Client: What is the target?

Consultant: It is a protein from Actinomycetota with a putative pyridoxamine 5'-phosphate oxidase domain. The site is mostly a surface of strands, with a loop and a helix contributing.

Client: The target sequence is: MGIAPLSIPVEPHDIGQQLHDRPFSYLITVCDGRSHVVALVPEVDGAVLRFVSTGKTSRRDVEANPFVTVVWPPSETSEYSLIADGRATVNGEGLSIVVGRAVLHRPA

The starting binder, a nanobody, is: QVQLVESGGGLAKPGGSLRLSCVATGTTLGESILGWYRQAPGKDRELVAEIFDPDTTLYADSVKGRFTISRDDAKNAVYLQMSDLKSEDTAVYYCNIFIMYYDGYRPSGDDYWGQGTRVTVSS

Predicted complex (target, then binder):
């Protein structure tokens, strides 16, 4: 019986399998060294995330810097957060994200 | 230095087809996110398609079912097969590679862009 890993890679296409008990996410965008964080629930299709609507700040940030991170916090049944990094594009009043990397991560 | 060179643009008739190619030098495609964007005169650059792997693609609604993005890592190339072309597809098309950095440093990502290839669809 080994020590539980700090981080466990998740194939981006398998993100949806990790979300049954994770009711929301934090969307993190960055512009000019300043982060913006909002709590939202994306639609998930494989490794593509869709936030149907976001605030204007998130869209502005993505136009300047398309790198985004999405974090689903720990649930009552798992100490791990799910963290996804990817490239976002403005799509209507929201964002679409192609995920390039995902991990489960627990407190050290 | 990362360089991207697009080719395959040109003049097409409505309903026609073109295949755009983009070859990267100075990097490998690897785990990068690759894309095609376009810019029509007087408009902002817009997403056409992105690909991470064959099962992970994103298309603009205006091109779904007509355009197909693909990648060939052995040739260090990304392609856009355009079918059923319409006059609204007239634009300069830009190849994009988005490289993410994980190595012992805060994760980040950078875009790299080609110089563009012109597509004209004349009615």
């Amino acid at each position: 019986m080994g020590i539980a890993p700090l981080s466990i890679p998740v194939e981006p296409h398998d993100i949806g399998q990790q979300l049954h008990d994770r009711p929301f996410s934090y969307l993190i965008t960055v512009c000019d060294g300043r982060s913006h964080v909002v709590a939202l629930v994306p639609e998930v299709d494989g490794a593509v995330l869709r936030f149907v609507s976001t605030g204007k700040t998130s869209r502005r940030d993505v136009e300047a810097n398309p790198f985004v991170t999405v974090v689903w916090p720990p649930s009552e049944t798992s100490e791990y957060s799910l963290i996804a990094d990817g490239r976002a594009t403005v799509n209507g009043e929201g964002l679409s994200i192609v995920v390039g990397r995902a991990v489960l991560h627990r407190p050290a | 230095q990362v360089q991207l060179v697009e080719s395959g643009g040109g003049l097409a008739k409505p309903g026609g087809s073109l295949r755009l190619s983009c070859v990267a030098t100075g990097t490998t495609l690897g785990e990068s996110i690759l894309g095609w964007y376009r810019q029509a005169p007087g408009k902002d650059r817009e997403l056409v398609a992105e690909i991470f792997d064959p099962d992970t693609t994103l298309y603009a609604d205006s091109v779904k079912g007509r355009f197909t993005i693909s990648r060939d890592d052995a040739k260090n190339a990304v392609y856009l097969q355009m079918s059923d072309l319409k006059s609204e597809d007239t634009a300069v098309y830009y190849c994009n590679i988005f490289i993410m950095y994980y190595d012992g440093y805060r994760p980040s990502g950078d875009d790299y862009w080609g110089q563009g290839t012109r597509v004209t669809v004349s009615s």

Consultant: Numbering runs sequentially along each chain, without an antibody scheme. All structures and binding outcomes here are computed, and none has been measured.

Client: True or false: relative to the start, Ser108Gly with Gly109Ser in CDR3 would favor binding.

Consultant: True, as predicted, and this becomes the current lead. Position 108 still only grazes target Phe67, but Ser109 rests against the ring that glycine merely brushed. Binder Asn96 also gains a hydrogen bond to target Arg87. Moving the flexible glycine may help the loop settle.

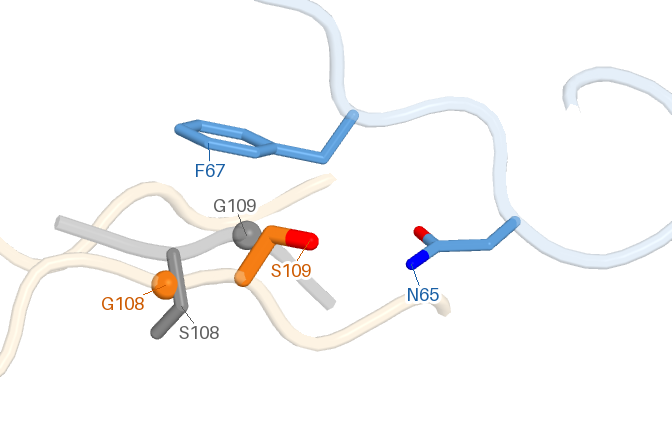
Ser108Gly and Gly109Ser near target Asn65 and Phe67, with old side chains gray, new ones orange and target residues blue. Dashes in these pictures mark polar contacts in a single prediction; some don't hold up in repeat predictions, and the text doesn't count them.

Client: Could Ile33Phe in CDR1 with Phe98Arg in CDR3 weaken the interaction?

Consultant: Yes, the prediction is far weaker, so the lead stays. Ile33 lies against target Arg87 and Val98, and Phe98 against target Pro66, Phe67, Gly86 and Arg87. The variant has no reliable pose, so crowding at 33 and repulsion between arginines are only possibilities.

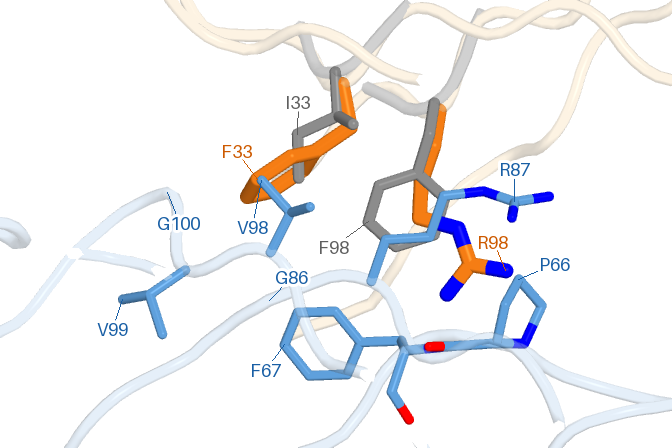
Ile33Phe and Phe98Arg, overlaid on the earlier pose, near target Phe67, Arg87 and Val98.

Client: Is the variant with Phe98Ile and Tyr102His, both in CDR3, a stronger binder than the current lead?

Consultant: No, it is predicted to be much weaker and is dropped. Isoleucine lacks Phe98's broad ring, and histidine is smaller than the tyrosine lying against target Arg101. The binding geometry is again too uncertain to describe new contacts.

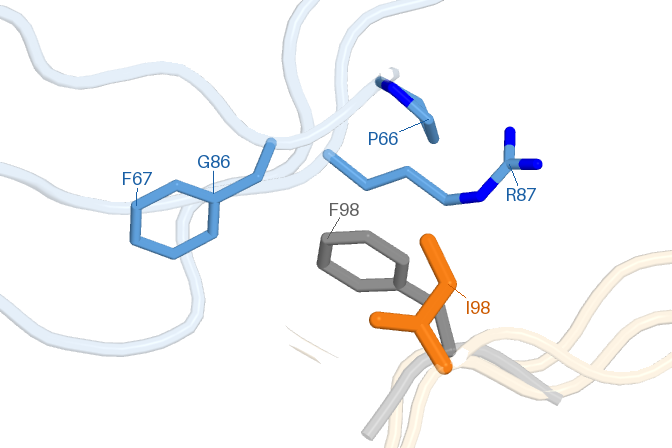
Phe98Ile, overlaid on the earlier pose, near target Pro66, Phe67, Gly86 and Arg87.

Client: Would you label Tyr105Gly with Pro107Arg, in CDR3, beneficial, detrimental or neutral?

Consultant: Beneficial in the predictions, and both carry forward. Neither old residue holds a steady contact, nor does Gly105. Arg107 reaches target Phe67 and forms a salt bridge with target Asp85, which plausibly outweighs the nearby positive charge of target Arg101.

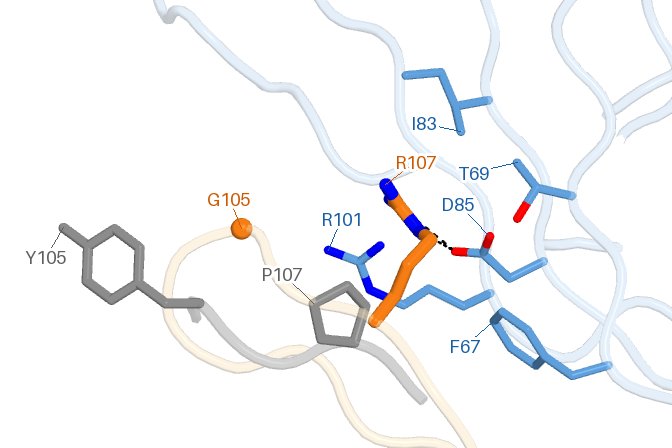
Tyr105Gly and Pro107Arg, with target Phe67, Asp85 and Arg101.

Client: True or false: Thr28Ile in CDR1, Leu58Ile in CDR2 and Arg107Leu together would favor binding.

Consultant: False; they are predicted to disfavor it heavily, and the lead stands. Position 28 makes no lasting contact either way. Ile58 adds target Val48 to leucine's partners, Ser96 and Val98. Leu107 still touches target Phe67 and Asp85 but cannot form the salt bridge.

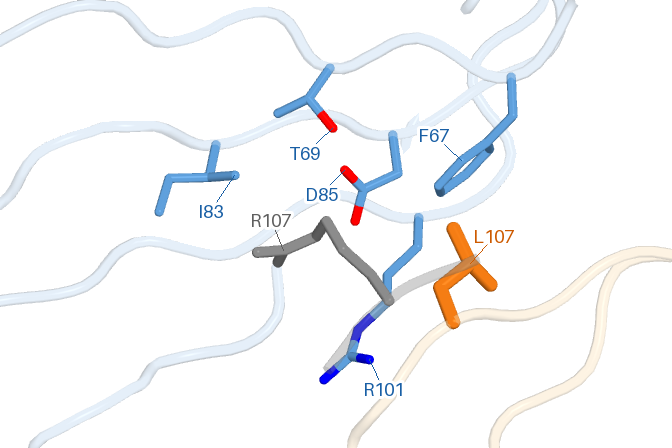
Arg107Leu with target Phe67, Asp85 and Arg101.

Client: Could Leu58Ile and Arg107Leu weaken the interaction without the substitution at 28?

Consultant: Yes, the expected loss is again large, so Thr28Ile is not needed to explain it. The bridge to target Asp85 disappears, leaving a nonpolar leucine beside that charge and target Arg101. That may be costly in this loop arrangement. The lead is unchanged.

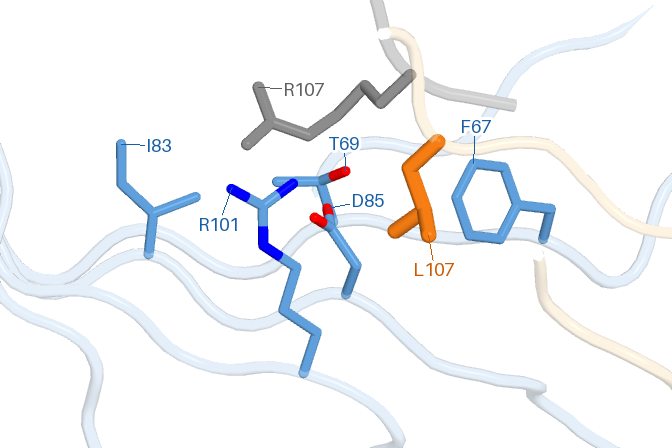
Arg107Leu near target Phe67, Asp85 and Arg101.

Client: Does Ser32Asn in CDR1 with Phe52Leu in CDR2 make a stronger binder?

Consultant: No, it is predicted to be about equivalent, and neither is kept. Position 32 has no steady partner before or after. Phe52 rests on target Gly100, whereas leucine only skims target Ala47, Val98 and Val99, suggesting that the ring is dispensable.

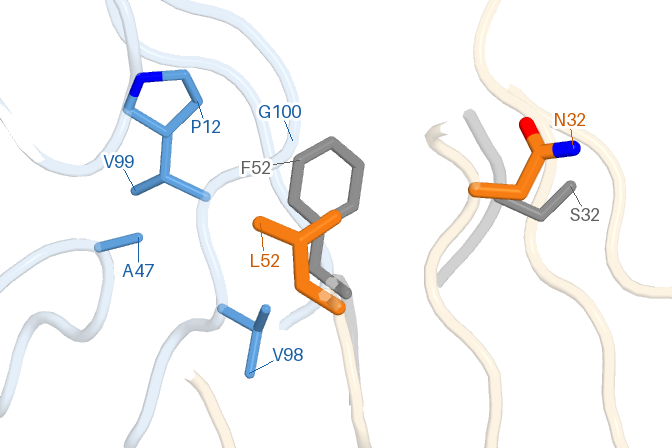
Ser32Asn and Phe52Leu, with target Ala47, Val98, Val99 and Gly100.

Client: Which label fits Leu58Ile, Arg107Leu and Ser109Gly together?

Consultant: Beneficial, by prediction, making this the current lead. Ile58 touches target Val48 and Ser96. Leu107 now lies against target Phe67 and Gly86 instead of Asp85, while Gly109 eases off Phe67. Only Ser109Gly separates this from the much weaker pair in step six, so it makes the difference in this background. Adjacent glycines may let the loop seat leucine away from the charge.

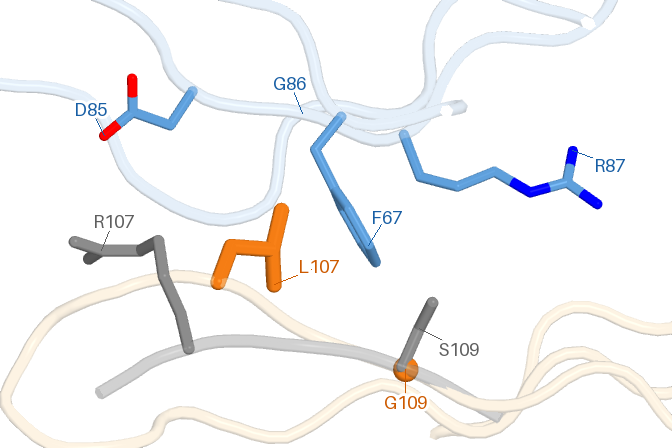
Arg107Leu and Ser109Gly near target Phe67, Asp85, Gly86 and Arg87, with the old binder overlaid on the new pose.

Client: True or false: Phe52Leu with Asn96Asp and Leu107Pro in CDR3 would favor binding.

Consultant: False; a large loss is predicted, so we keep the lead. Position 52 still touches target Val98, and Asp96 turns a faint contact with target Arg87 into a salt bridge. However, Pro107 trades target Gly86 for Asp85, and framework Asp61 loses its bridge to target Arg50. Proline may constrain the loop unfavorably here.

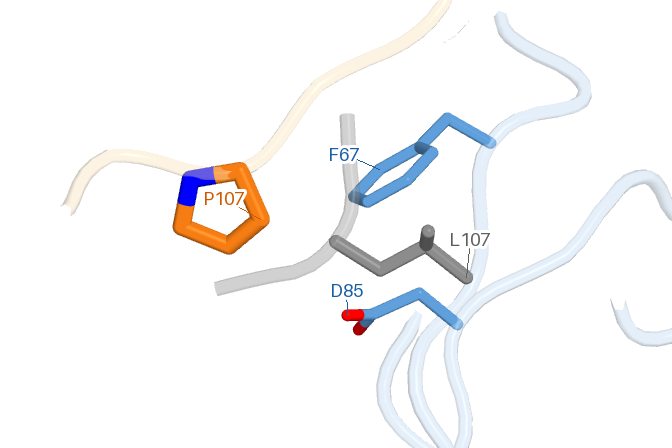
Leu107Pro near target Phe67 and Asp85, with the old binder overlaid on the new pose.

Client: Could Phe98Tyr with Leu107Tyr weaken the interaction?

Consultant: Yes, it likely weakens it, and both are set aside. Tyr107 adds contacts with target Asp85 and Gly100, but Tyr98 leaves target Pro66 and Phe67, keeping only Arg87. Its hydroxyl may suit that nonpolar patch poorly.

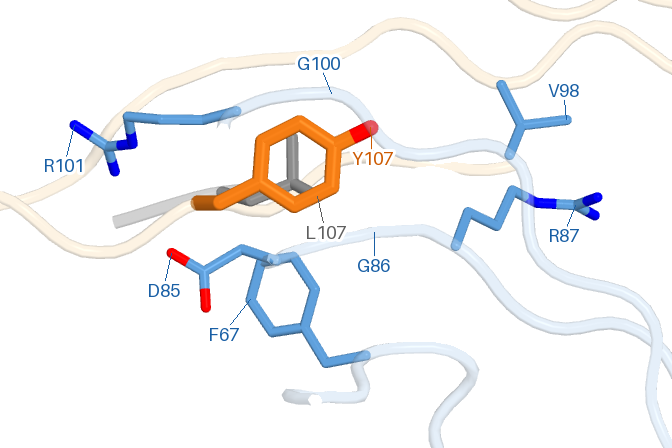
Leu107Tyr with target Phe67, Asp85, Gly86 and Gly100.

Client: Is the variant with Ile33Leu and, in CDR2, Glu50Lys a stronger binder?

Consultant: No, it is predicted to be far weaker, and the lead holds. Glu50 forms a salt bridge with target Arg87, which lysine would probably repel. Leucine also reshapes the side chain touching target Arg87 and Val98. No dependable pose emerges to check either idea.

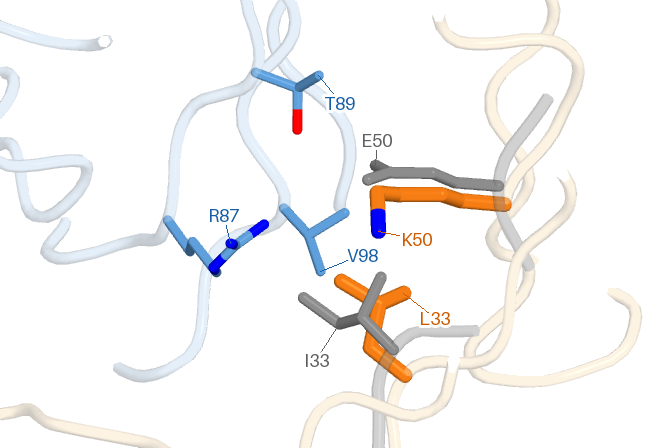
Ile33Leu and Glu50Lys with target Arg87, Thr89 and Val98.

Client: How would you label Leu29Phe in CDR1, Phe52Leu, and Tyr102Trp and Asp111Glu in CDR3?

Consultant: Beneficial, according to the predictions, and all four enter the current lead. Position 29 has no steady contact, and Leu52 loosens against target Val98. Trp102 gives up tyrosine's hydrogen bonds to the backbone of target Gly100 and Arg101 but still covers both. Glu111, longer than aspartate, turns a glancing contact with target Arg87 into a salt bridge. That plausibly helps, though no substitution is isolated.

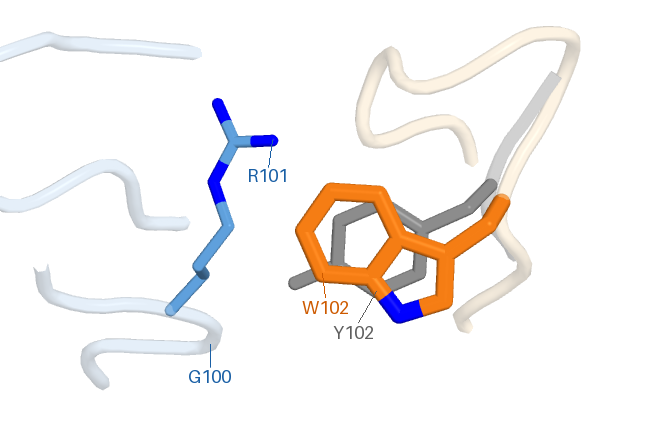
Tyr102Trp with target Gly100 and Arg101.

Client: True or false: Asp53Phe with Asp55Asn in CDR2 would favor binding.

Consultant: False; they are expected to disfavor it and are not adopted. Both aspartates lightly touch target His13, and neither replacement has a steady contact. Binder Thr56 also loses its hydrogen bond to His13, so the acids may help position this loop.

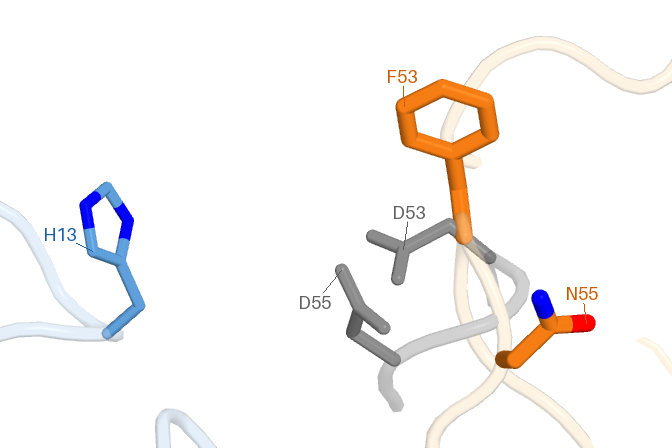
Asp53Phe and Asp55Asn with target His13.

Client: Could Asp53Gly with Phe98Tyr weaken the interaction?

Consultant: Yes, sharply in the predictions, so the lead remains. Gly53 loses the light touch on target His13, and binder Thr56's hydrogen bond goes again. Tyr98 keeps target Phe67 and Arg87 but, as before, loses Pro66. Either substitution could be responsible.

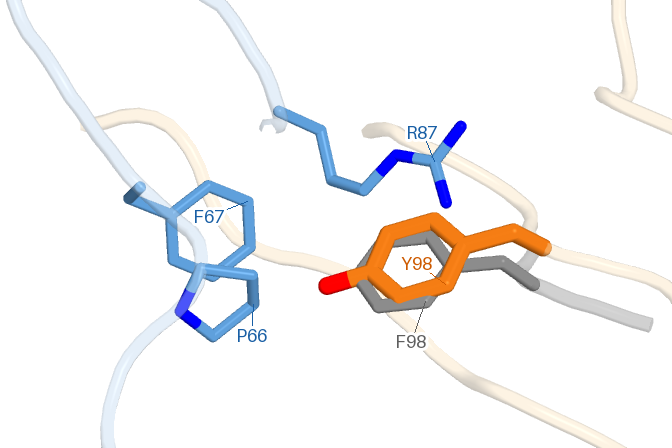
Phe98Tyr with target Pro66, Phe67 and Arg87.

Client: Do Glu50Ile, Leu52Met, Phe98Leu and Gly105Val make a stronger binder?

Consultant: No, a weaker one by prediction, and none is retained. Ile50 touches target Thr89 but forfeits the bridge to Arg87, while Met52 sits more firmly on target Val98. Leu98 misses target Pro66, and Val105 loses glycine's backbone hydrogen bond to target Arg101. The added nonpolar contact apparently cannot compensate.

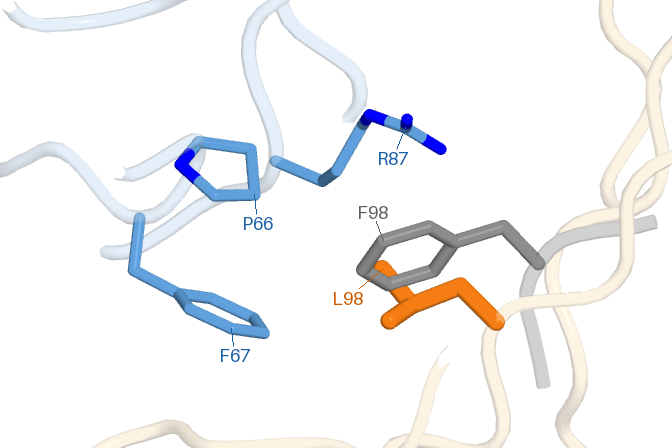
Phe98Leu with target Pro66, Phe67 and Arg87.

Client: Are Leu52Tyr and Thr56Val in CDR2, with Glu111Asp, beneficial, detrimental or neutral?

Consultant: Detrimental, as modelled, so they are left out. Tyr52 meets target Val98 more fully, but valine lacks the hydroxyl for Thr56's hydrogen bond to target His13. The shorter Asp111 loses the bridge to target Arg87. These polar losses probably outweigh the extra contact.

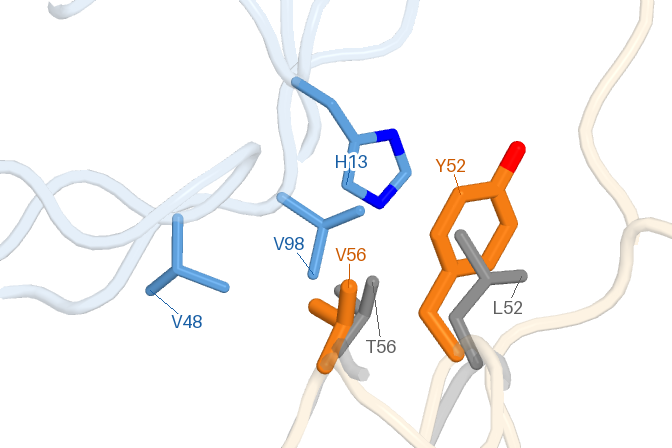
Leu52Tyr and Thr56Val with target His13, Val48 and Val98.

Client: Which design is best overall?

Consultant: The lead from step twelve, predicted to bind far better than the start, with a confidently modelled interface: QVQLVESGGGLAKPGGSLRLSCVATGTTFGESILGWYRQAPGKDRELVAEILDPDTTIYADSVKGRFTISRDDAKNAVYLQMSDLKSEDTAVYYCNIFIMYWDGGRLGGDEYWGQGTRVTVSS

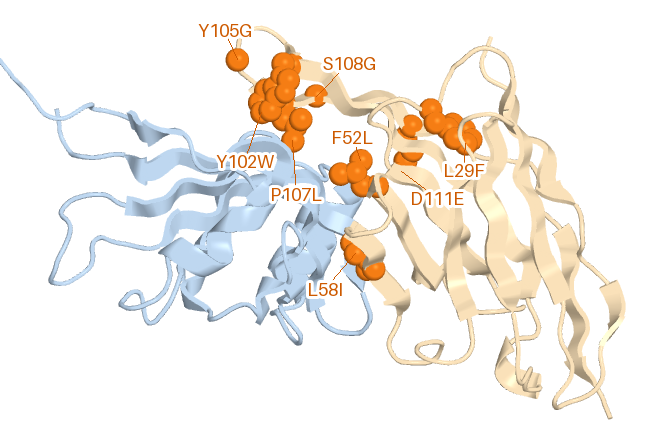
The whole final complex, with the target pale blue, the binder pale orange and side chains that differ from the start as orange spheres.

Client: What does this target want from a binder?

Consultant: The predictions favor acids around target Arg87, with glutamates at binder positions 50 and 111, and nonpolar support from Ile33. They favor phenylalanine at 98 against target Pro66 and Phe67, and a large aromatic at 102 over target Gly100 and Arg101. At 107, arginine can pair with target Asp85, while leucine is favored only with glycine at 109. The best design also uses Thr56's hydroxyl for target His13, Gly105's backbone for target Arg101 and Asp61 for target Arg50. Position 52 appears more tolerant.

Most substitutions come in groups, so individual credit is uncertain. Still, the predictions argue against replacing Phe98, removing the acids at 50 or 53, placing positive charge beside target Arg87, or trading polar bonds for extra contact without considering the surrounding loop.